Side-chain swaps in a minibinder against a TrmH family RNA methyltransferase

Target sequence: MKSAVLLPDIRSGWNVGSFFRTADSLGIDQIFLSGFTPKPPHKEISKTALDADIFVPWSYFNNSIECATLLKERGYSLVAMELTDDAISLEKFTFPKNACLVMGNEITGVSKEMLELCDSVVFIPMKGGKQSMNVSIAGSLGMWEMVKSVKI

Starting binder sequence: VPGESERERRVRLHFERRERRRAYLREAERKAPGMDPETRAEWRLAVAVYLASPDVEGADRAFVAFLARN

Structure prediction before any mutation:
């Protein structure tokens, strides 16, 4: 079972570094960065990654849609984290083999074009009517669910 | 470690930190199945906050205390 994370158009290097650190802790096999997502070396990334950006394999693609298309051709099932009408609650979702979790921009989320390429969409239920969560925390929950049955 | 280069030290310390965090996560996953759904949801959120925290050393200390209480 392989696990990956795709980060299209993440604004904050602090969030990217957090993704690297979380991926390192959980044993995620690869990170894919695309679009305007900052990439190593980057000082904000370094502050939160704490060397994880050296140890977790990663690649960068200028075009996020081309990246996602290639990942599907390479056998990844794309699972987007986004609140949509047909999204499945994360805790009820079973990740397939060779899954790639797709996180979205901190403000605008996962684009419509990207969602159309994704095989599944998951969301994190929120109590008290709150409808947003920091992308690095949401990513930690998604990554943990993706690897928990195989890596822990 | 005598004779260790700065590069070798950085690599060693990185793997020691990684293994410590993985041990904490294994302990957290071991405890979760016995919890009712609401407690389990709060527990999972606490783990996610730990993983994402920018203050790594403070988060480790807080998470160890969290594991001991629950």
């Amino acid at each position: 079972m392989k696990s990956a994370v795709l980060l299209p158009d993440i604004r904050s290097g602090w969030n990217v570094g957090s993704f690297f650190r979380t991926a390192d802790s959980l044993g995620i096999d690869q990170i894919f960065l695309s679009g305007f997502t900052p990439k190593p070396p980057h000082k904000e990334i370094s502050k939160t990654a704490l060397d994880a950006d050296i140890f977790v394999p990663w690649s960068y693609f200028n075009n996020s849609i081309e990246c996602a298309t290639l990942l599907k051709e390479r056998g990844y099932s794309l699972v987007a984290m986004e609140l949509t009408d047909d999204a499945i609650s994360l805790e009820k979702f079973t990740f397939p083999k060779n899954a790639c979790l797709v996180m979205g921009n901190e403000i605008t989320g996962v684009s419509k074009e990207m969602l159309e390429l994704c095989d599944s969409v998951v969301f994190i239920p929120m109590k008290g009517g709150k409808q947003s969560m920091n992308v690095s925390i949401a990513g930690s929950l998604g990554m943990w669910e993706m690897v928990k049955s195989v890596k822990i | 470690v005598p004779g260790e280069s700065e590069r070798e030290r950085r690599v060693r310390l990185h793997f020691e930190r990684r293994e410590r965090r993985r041990a904490y996560l294994r302990e957290a996953e071991r405890k979760a199945p016995g919890m009712d759904p609401e407690t389990r949801a709060e527990w999972r959120l606490a783990v996610a906050v730990y993983l994402a925290s920018p203050d790594v050393e403070g988060a480790d200390r807080a998470f160890v205390a969290f594991l001991a209480r629950n």

The target was a TrmH family RNA methyltransferase from candidate phyla bacteria, and the site was largely helical. Helix 1 of the 70-residue binder ran from target D51 and F55, past D24 and S25, to W144 and K148. Helix 2 lay against target I137, L141 and W144. All structures and effects on binding were computed, and none was measured. Each mutant was built from and compared with the parent sequence, the best design up to that point.

(1) R to K at position 18, in helix 1, replaced an arginine that formed a salt bridge with target D24. The mutant was predicted to be a worse binder than the parent sequence. It could not be placed reliably on the target. Since lysine kept the charge, arginine's reach or broader hydrogen bonding probably mattered.

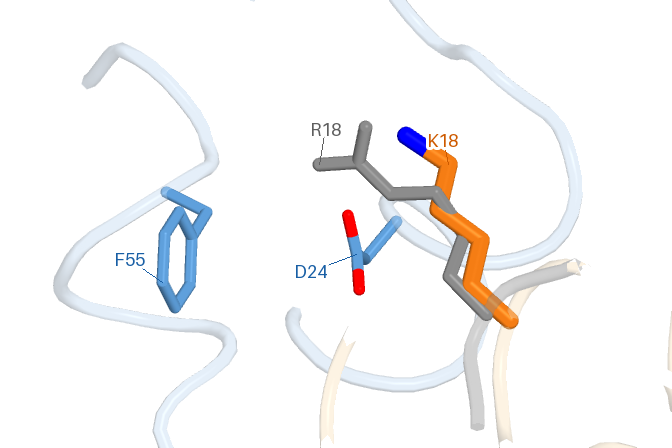
R to K at position 18 near target D24 and F55, with the old side chain gray, the new one orange and target residues blue. In every panel, a dashed line is a polar contact in that particular model; the text counts only contacts that most of the models share.

(2) E to I at position 29 was paired with E to W at position 38. E29 had rested against target W144, K148 and I152, and E38, in helix 2, had formed a salt bridge with target K127. The swaps seemed to diminish predicted affinity greatly. No dependable complex emerged, and either lost carboxylate could have been responsible.

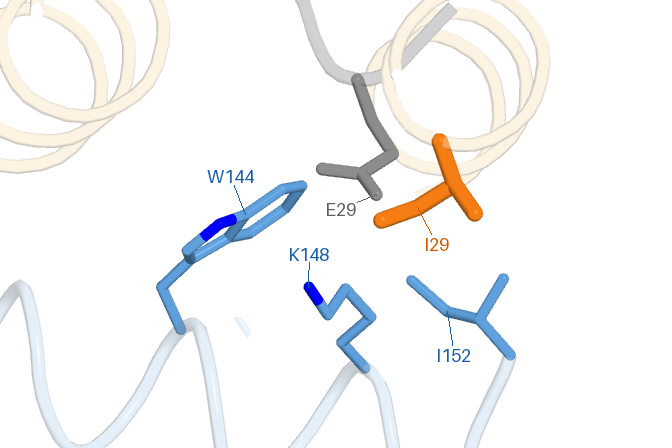
E to I at position 29, with target W144, K148 and I152.

(3) L to R at position 25 and L to A at position 45 removed leucines that grazed the target, the first at S25 and L26, the second at M133, I137 and L141. Computed binding came out far weaker than for the parent sequence. The new contacts were uncertain, and such light original contacts hardly explained the loss. The leucines may have supported the binder's own fold.

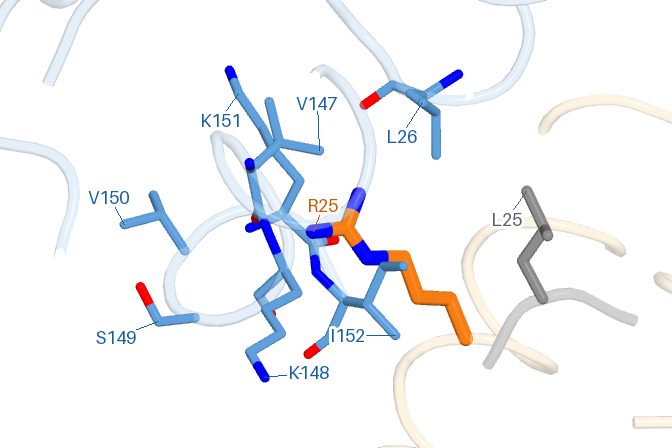
L to R at position 25, overlaid on the parent's pose, with target L26, K148 and I152.

(4) The binder was changed by R to D at position 22 and V to Y at position 49. R22 had hydrogen-bonded to the backbone of target D24 and S25, while V49 had only brushed target I137. A large predicted impairment followed, with no settled binding mode. Aspartate cannot donate arginine's hydrogen bonds and might have repelled target D24, although the bulky tyrosine could also have contributed.

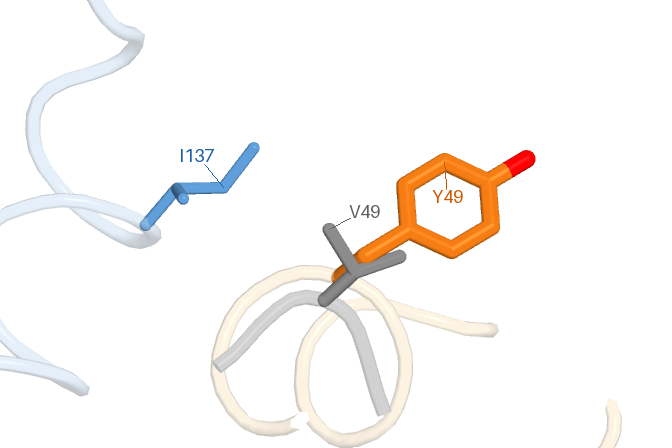
V to Y at position 49, beside target I137.

(5) R to N at position 10 and R to H at position 18 replaced the salt-bridge partners of target D51 and D24, respectively. According to the model, the pair likely diminished binding. The geometry was unresolved, but two largely neutral side chains would be expected to complement these aspartates less well.

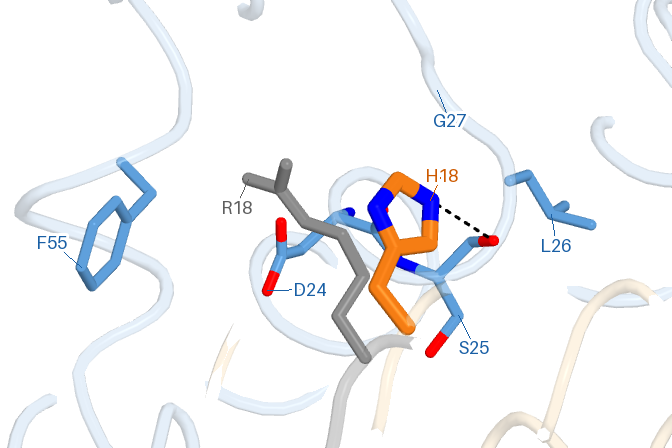
R to H at position 18, with target D24, S25 and F55.

(6) R to Y at position 21 replaced a binder arginine that hydrogen-bonded to target S25 and lay near the like-charged target R21. The mutant was modelled as a far worse binder than the parent sequence. Its placement was unreliable. Any relief of repulsion was apparently outweighed, perhaps by a lost hydrogen bond or a poorly fitting ring.

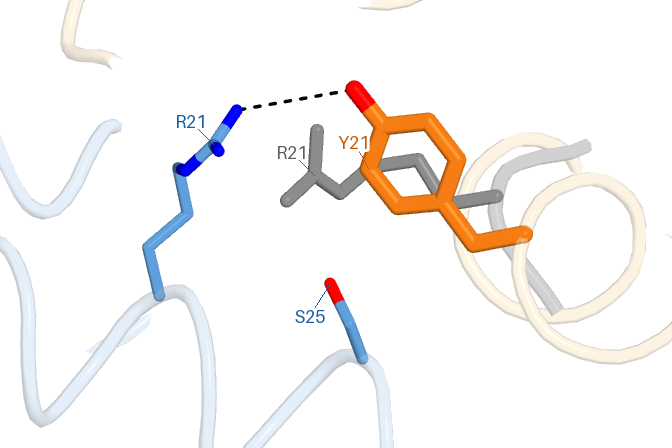
R to Y at binder position 21, with target R21 and S25.

(7) R to K at position 18 was combined with A to S at position 48, in helix 2. The old residues had contacted target D24 and L141, respectively. The combination appeared to lower predicted affinity sharply, and it yielded no trustworthy structure. The lysine alone had cost less, suggesting that serine's hydroxyl was poorly suited to the nonpolar surface at target L141.

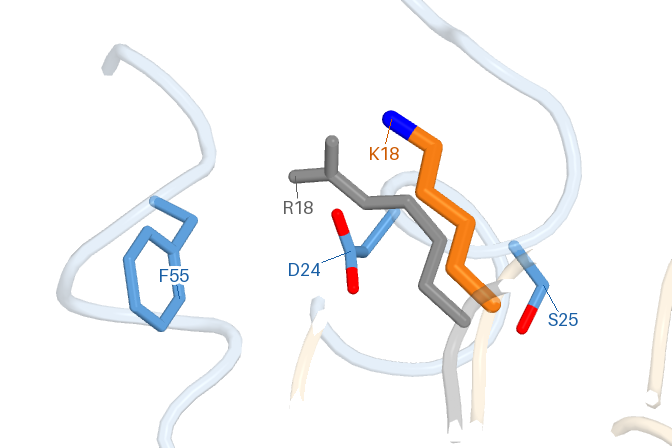
R to K at position 18, with target D24, S25 and F55.

(8) E to T at position 29 and P to A at position 33 altered the end of helix 1. E29 had lain against target W144, K148 and I152, whereas P33 had no persistent target contact. Predicted binding came out far stronger, and the mutant became the parent sequence. T29 hydrogen-bonded to target W144 and stayed against K148, while binder R44 gained contact with target E91. A33 made no lasting contact but may have steadied the helix. This comparison did not separate the two swaps.

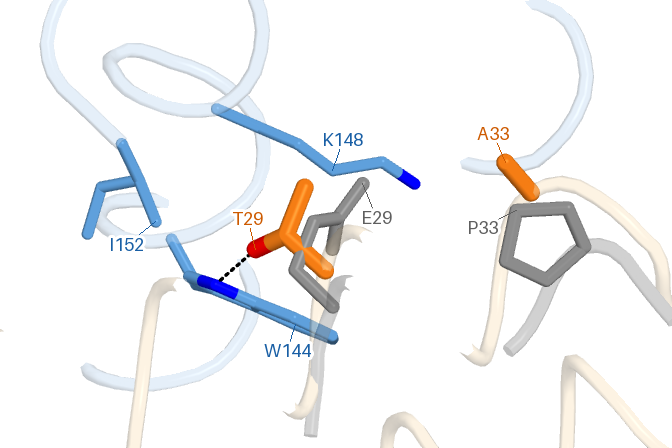
E to T at position 29 and P to A at position 33, with target W144, K148 and I152.

(9) The binder was changed by V to Y at position 11, where valine had touched target F55. No net effect on binding was predicted, and the swap was not kept. Tyrosine met the same phenylalanine, so the position seemed to accept a larger side chain without profiting from it.

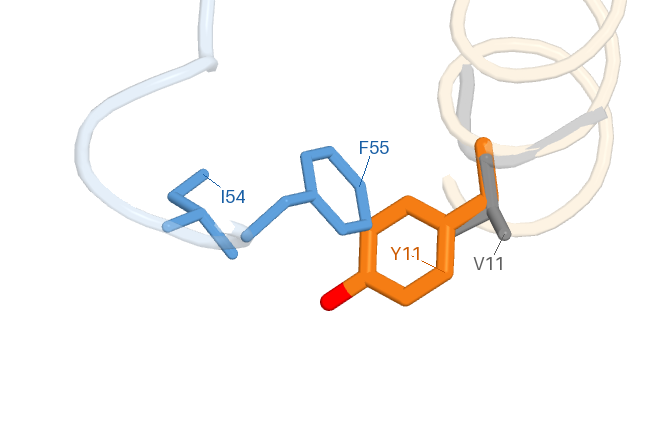
V to Y at position 11, with target I54 and F55.

(10) R to E at position 10 accompanied A to V at position 48. R10 had paired with target D51, and A48 had sat against target S140 and L141. The model indicated that binding likely fell steeply. E10 made no stable contact, while V48 touched target I137 and L141. Charge reversal beside the aspartate, added bulk under helix 2, or both could have explained the loss.

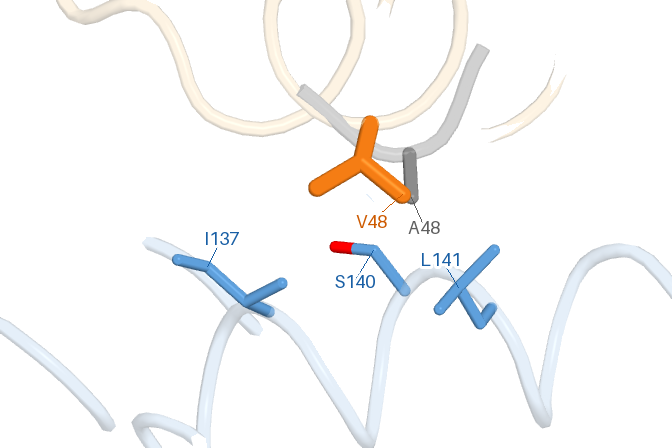
A to V at position 48, with target I137, S140 and L141.

(11) A to L at position 48 came with L to Q at position 51. A48 had contacted target S140 and L141. L51 had nestled against target T22, L26 and S140, with a backbone hydrogen bond to T22. The mutant was predicted to be a much poorer binder than the parent sequence, and its arrangement on the target was uncertain. Crowding at position 48 and lost nonpolar packing at position 51 were both plausible causes.

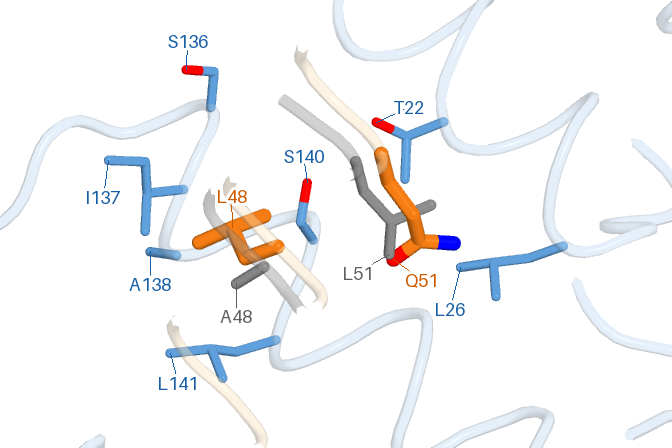
L to Q at position 51 and A to L at position 48, overlaid on the parent's pose, with target T22, L26, S140 and L141.

(12) A to Y at position 48 changed only the alanine facing target S140 and L141. The swap seemed to reduce computed affinity severely. Tyrosine contacted target I137 and S140, and binder R44 lost its packing against target E91 and E145. The ring probably kept helix 2 from seating closely.

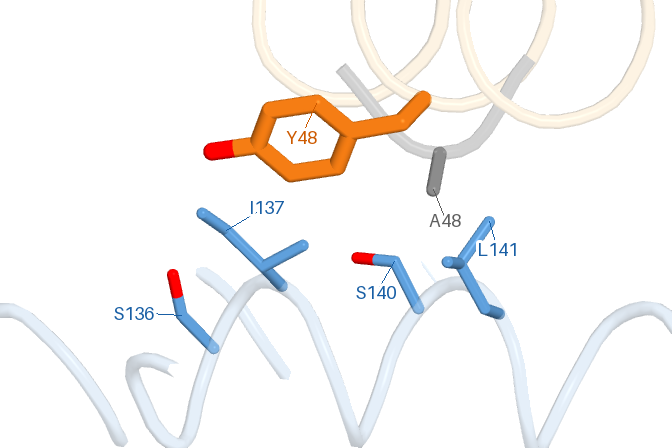
A to Y at position 48, with target S136, I137, S140 and L141.

(13) R to Q at position 17 and R to N at position 22 replaced arginines that hydrogen-bonded to the target backbone, the first at L50, the second at D24 and S25. Modelled binding came out far weaker than for the parent sequence. Q17 had no consistent contact, and N22 only skimmed target S25 and L26. Both amides were probably too short to keep those bonds.

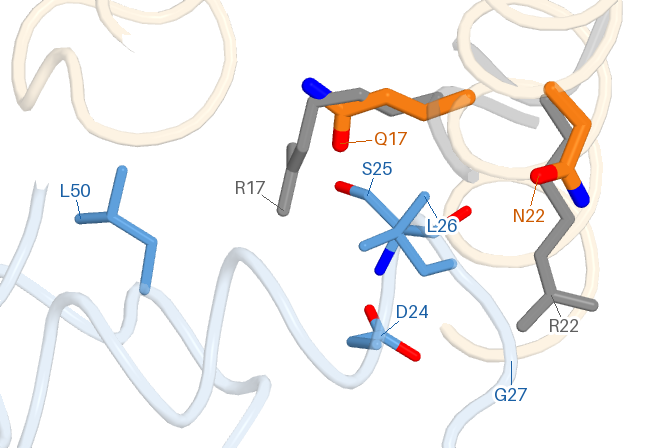
R to N at position 22 and R to Q at position 17, with target D24, S25 and L50.

(14) The binder was changed by H to F at position 14 and A to V at position 52. H14 had hydrogen-bonded to target D24 and touched D51 and F55. Binder A52 had touched target S136 and I137, with a backbone hydrogen bond to target R21. A predicted enhancement followed, and both swaps entered the parent sequence. F14 lay against target D24, D51, A52 and F55, while V52 kept the alanine's contacts. Fuller nonpolar packing at either position may have supplied the gain.

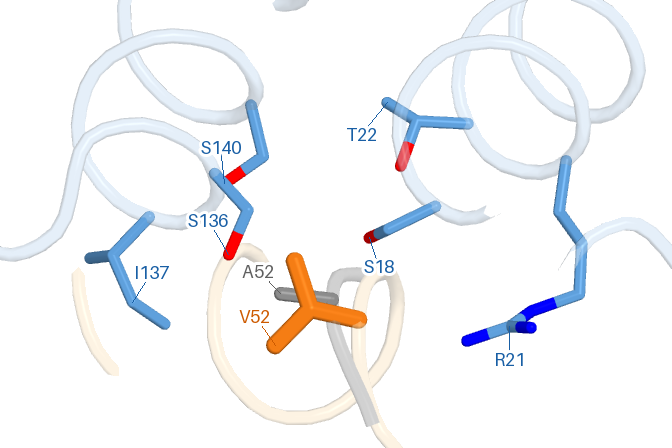
A to V at position 52, with target R21, S136 and I137.

(15) T to E at position 29 restored the starting residue in place of a threonine that hydrogen-bonded to target W144 and touched K148 and I152. By the model's account, this likely diminished binding, so threonine stayed. Glutamate still met target W144 and K148 but lacked the hydrogen bond. This supported a contribution from T29 itself, plausibly through that bond.

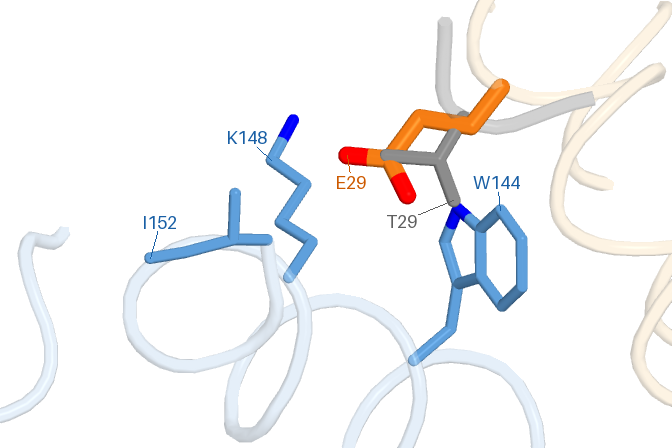
T to E at position 29, with target W144, K148 and I152.

(16) R to K at position 22 replaced the arginine that bonded to the backbone of target D24 and leaned on S25. The mutant was computed to be a far worse binder than the parent sequence. Lysine merely grazed target S25, and binder R17 lost its bond to target L50. Positive charge was apparently insufficient without arginine's guanidinium group.

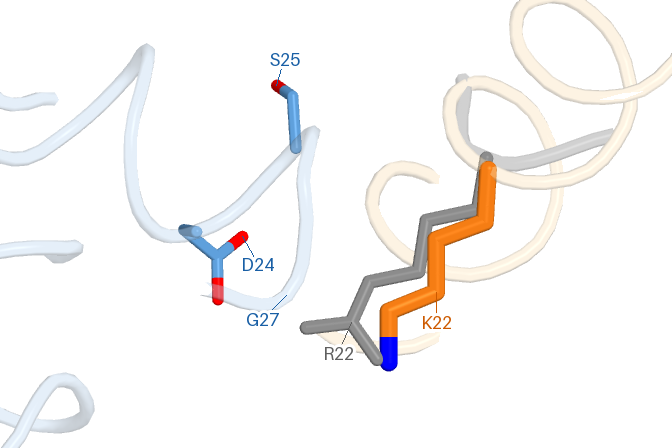
R to K at position 22, with target D24, S25 and G27.

(17) A to N at position 48 exchanged the methyl group resting on target L141 for an amide-bearing side chain. The swap appeared to weaken predicted affinity greatly. No new contacts could be assigned with confidence. Together with the other substitutions here, the result suggested a tight, nonpolar space.

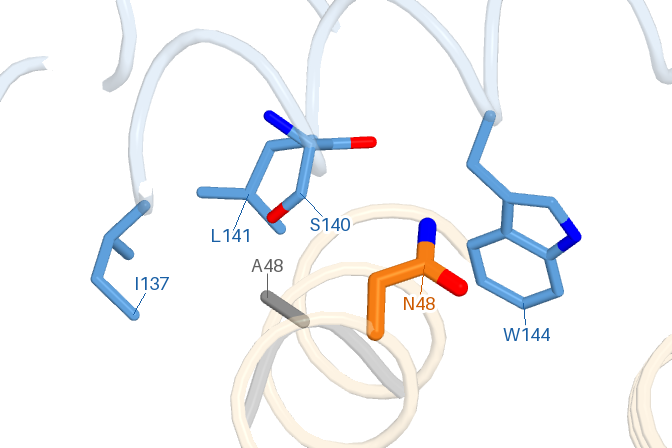
A to N at position 48, overlaid on the parent's pose, with target I137, S140, L141 and W144.

(18) A to E at position 32 replaced a helix 1 alanine that scarcely reached target W144. Predicted binding came out stronger, and the mutant became the parent sequence. E32 formed a salt bridge with target K148, the likely source of the gain. Binder A48 also picked up contact with target I137, and binder L51 gained a backbone hydrogen bond to target T22.

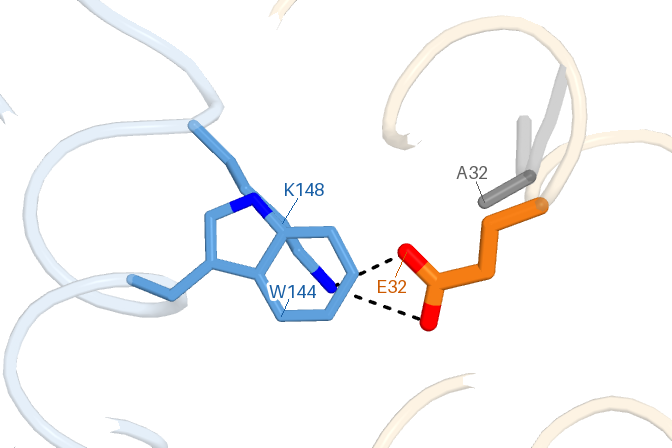
A to E at position 32, with target W144 and K148.

(19) The binder was changed by E to D at position 32 and S to K at position 53, in the loop after helix 2. E32 had paired with target K148, and S53 had made a backbone hydrogen bond to target R21. A predicted impairment followed, and neither swap was kept. Both interactions survived, and D32 also touched target W144, so the local contacts did not explain the result. Packing lost by binder L25, R44 and A48 hinted at a wider shift.

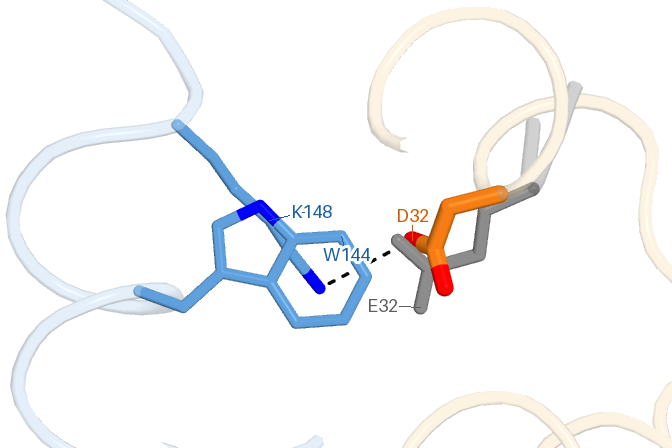
E to D at position 32, with target W144 and K148.

The best design was mutant 18, which carried H to F at position 14, E to T at position 29, A to E at position 32, P to A at position 33 and A to V at position 52. It was predicted to bind far better than the starting design, and its interface was modelled with confidence.

Final binder sequence: VPGESERERRVRLFFERRERRRAYLREATRKEAGMDPETRAEWRLAVAVYLVSPDVEGADRAFVAFLARN

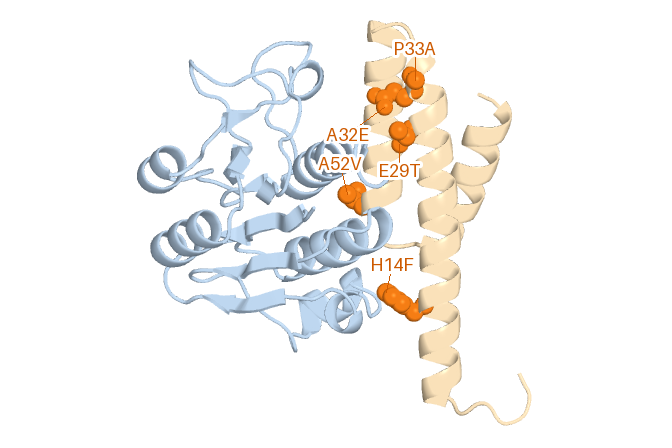
The final complex, with the target pale blue, the binder pale orange and side chains that differ from the start as orange spheres.

Along helix 1, the predictions favored arginine at binder positions 18, 21 and 22, facing target D24 and S25, and probably at position 10, facing target D51. Binder V11, F14 and F15 gave target F55 nonpolar partners. Toward the end of the helix, the preferred residues were threonine at position 29, hydrogen-bonded to target W144, and glutamate at position 32, paired with target K148.

On helix 2, the predictions favored a small alanine at position 48 against target I137 and L141, in a face that also held binder R44, V47, L51 and V52. Support for binder F14, A33, L51 and V52 came only from paired swaps. The clearest changes to avoid were a larger or more polar residue at position 48, tyrosine at position 21, and replacement of arginine at positions 18 or 22, even by lysine.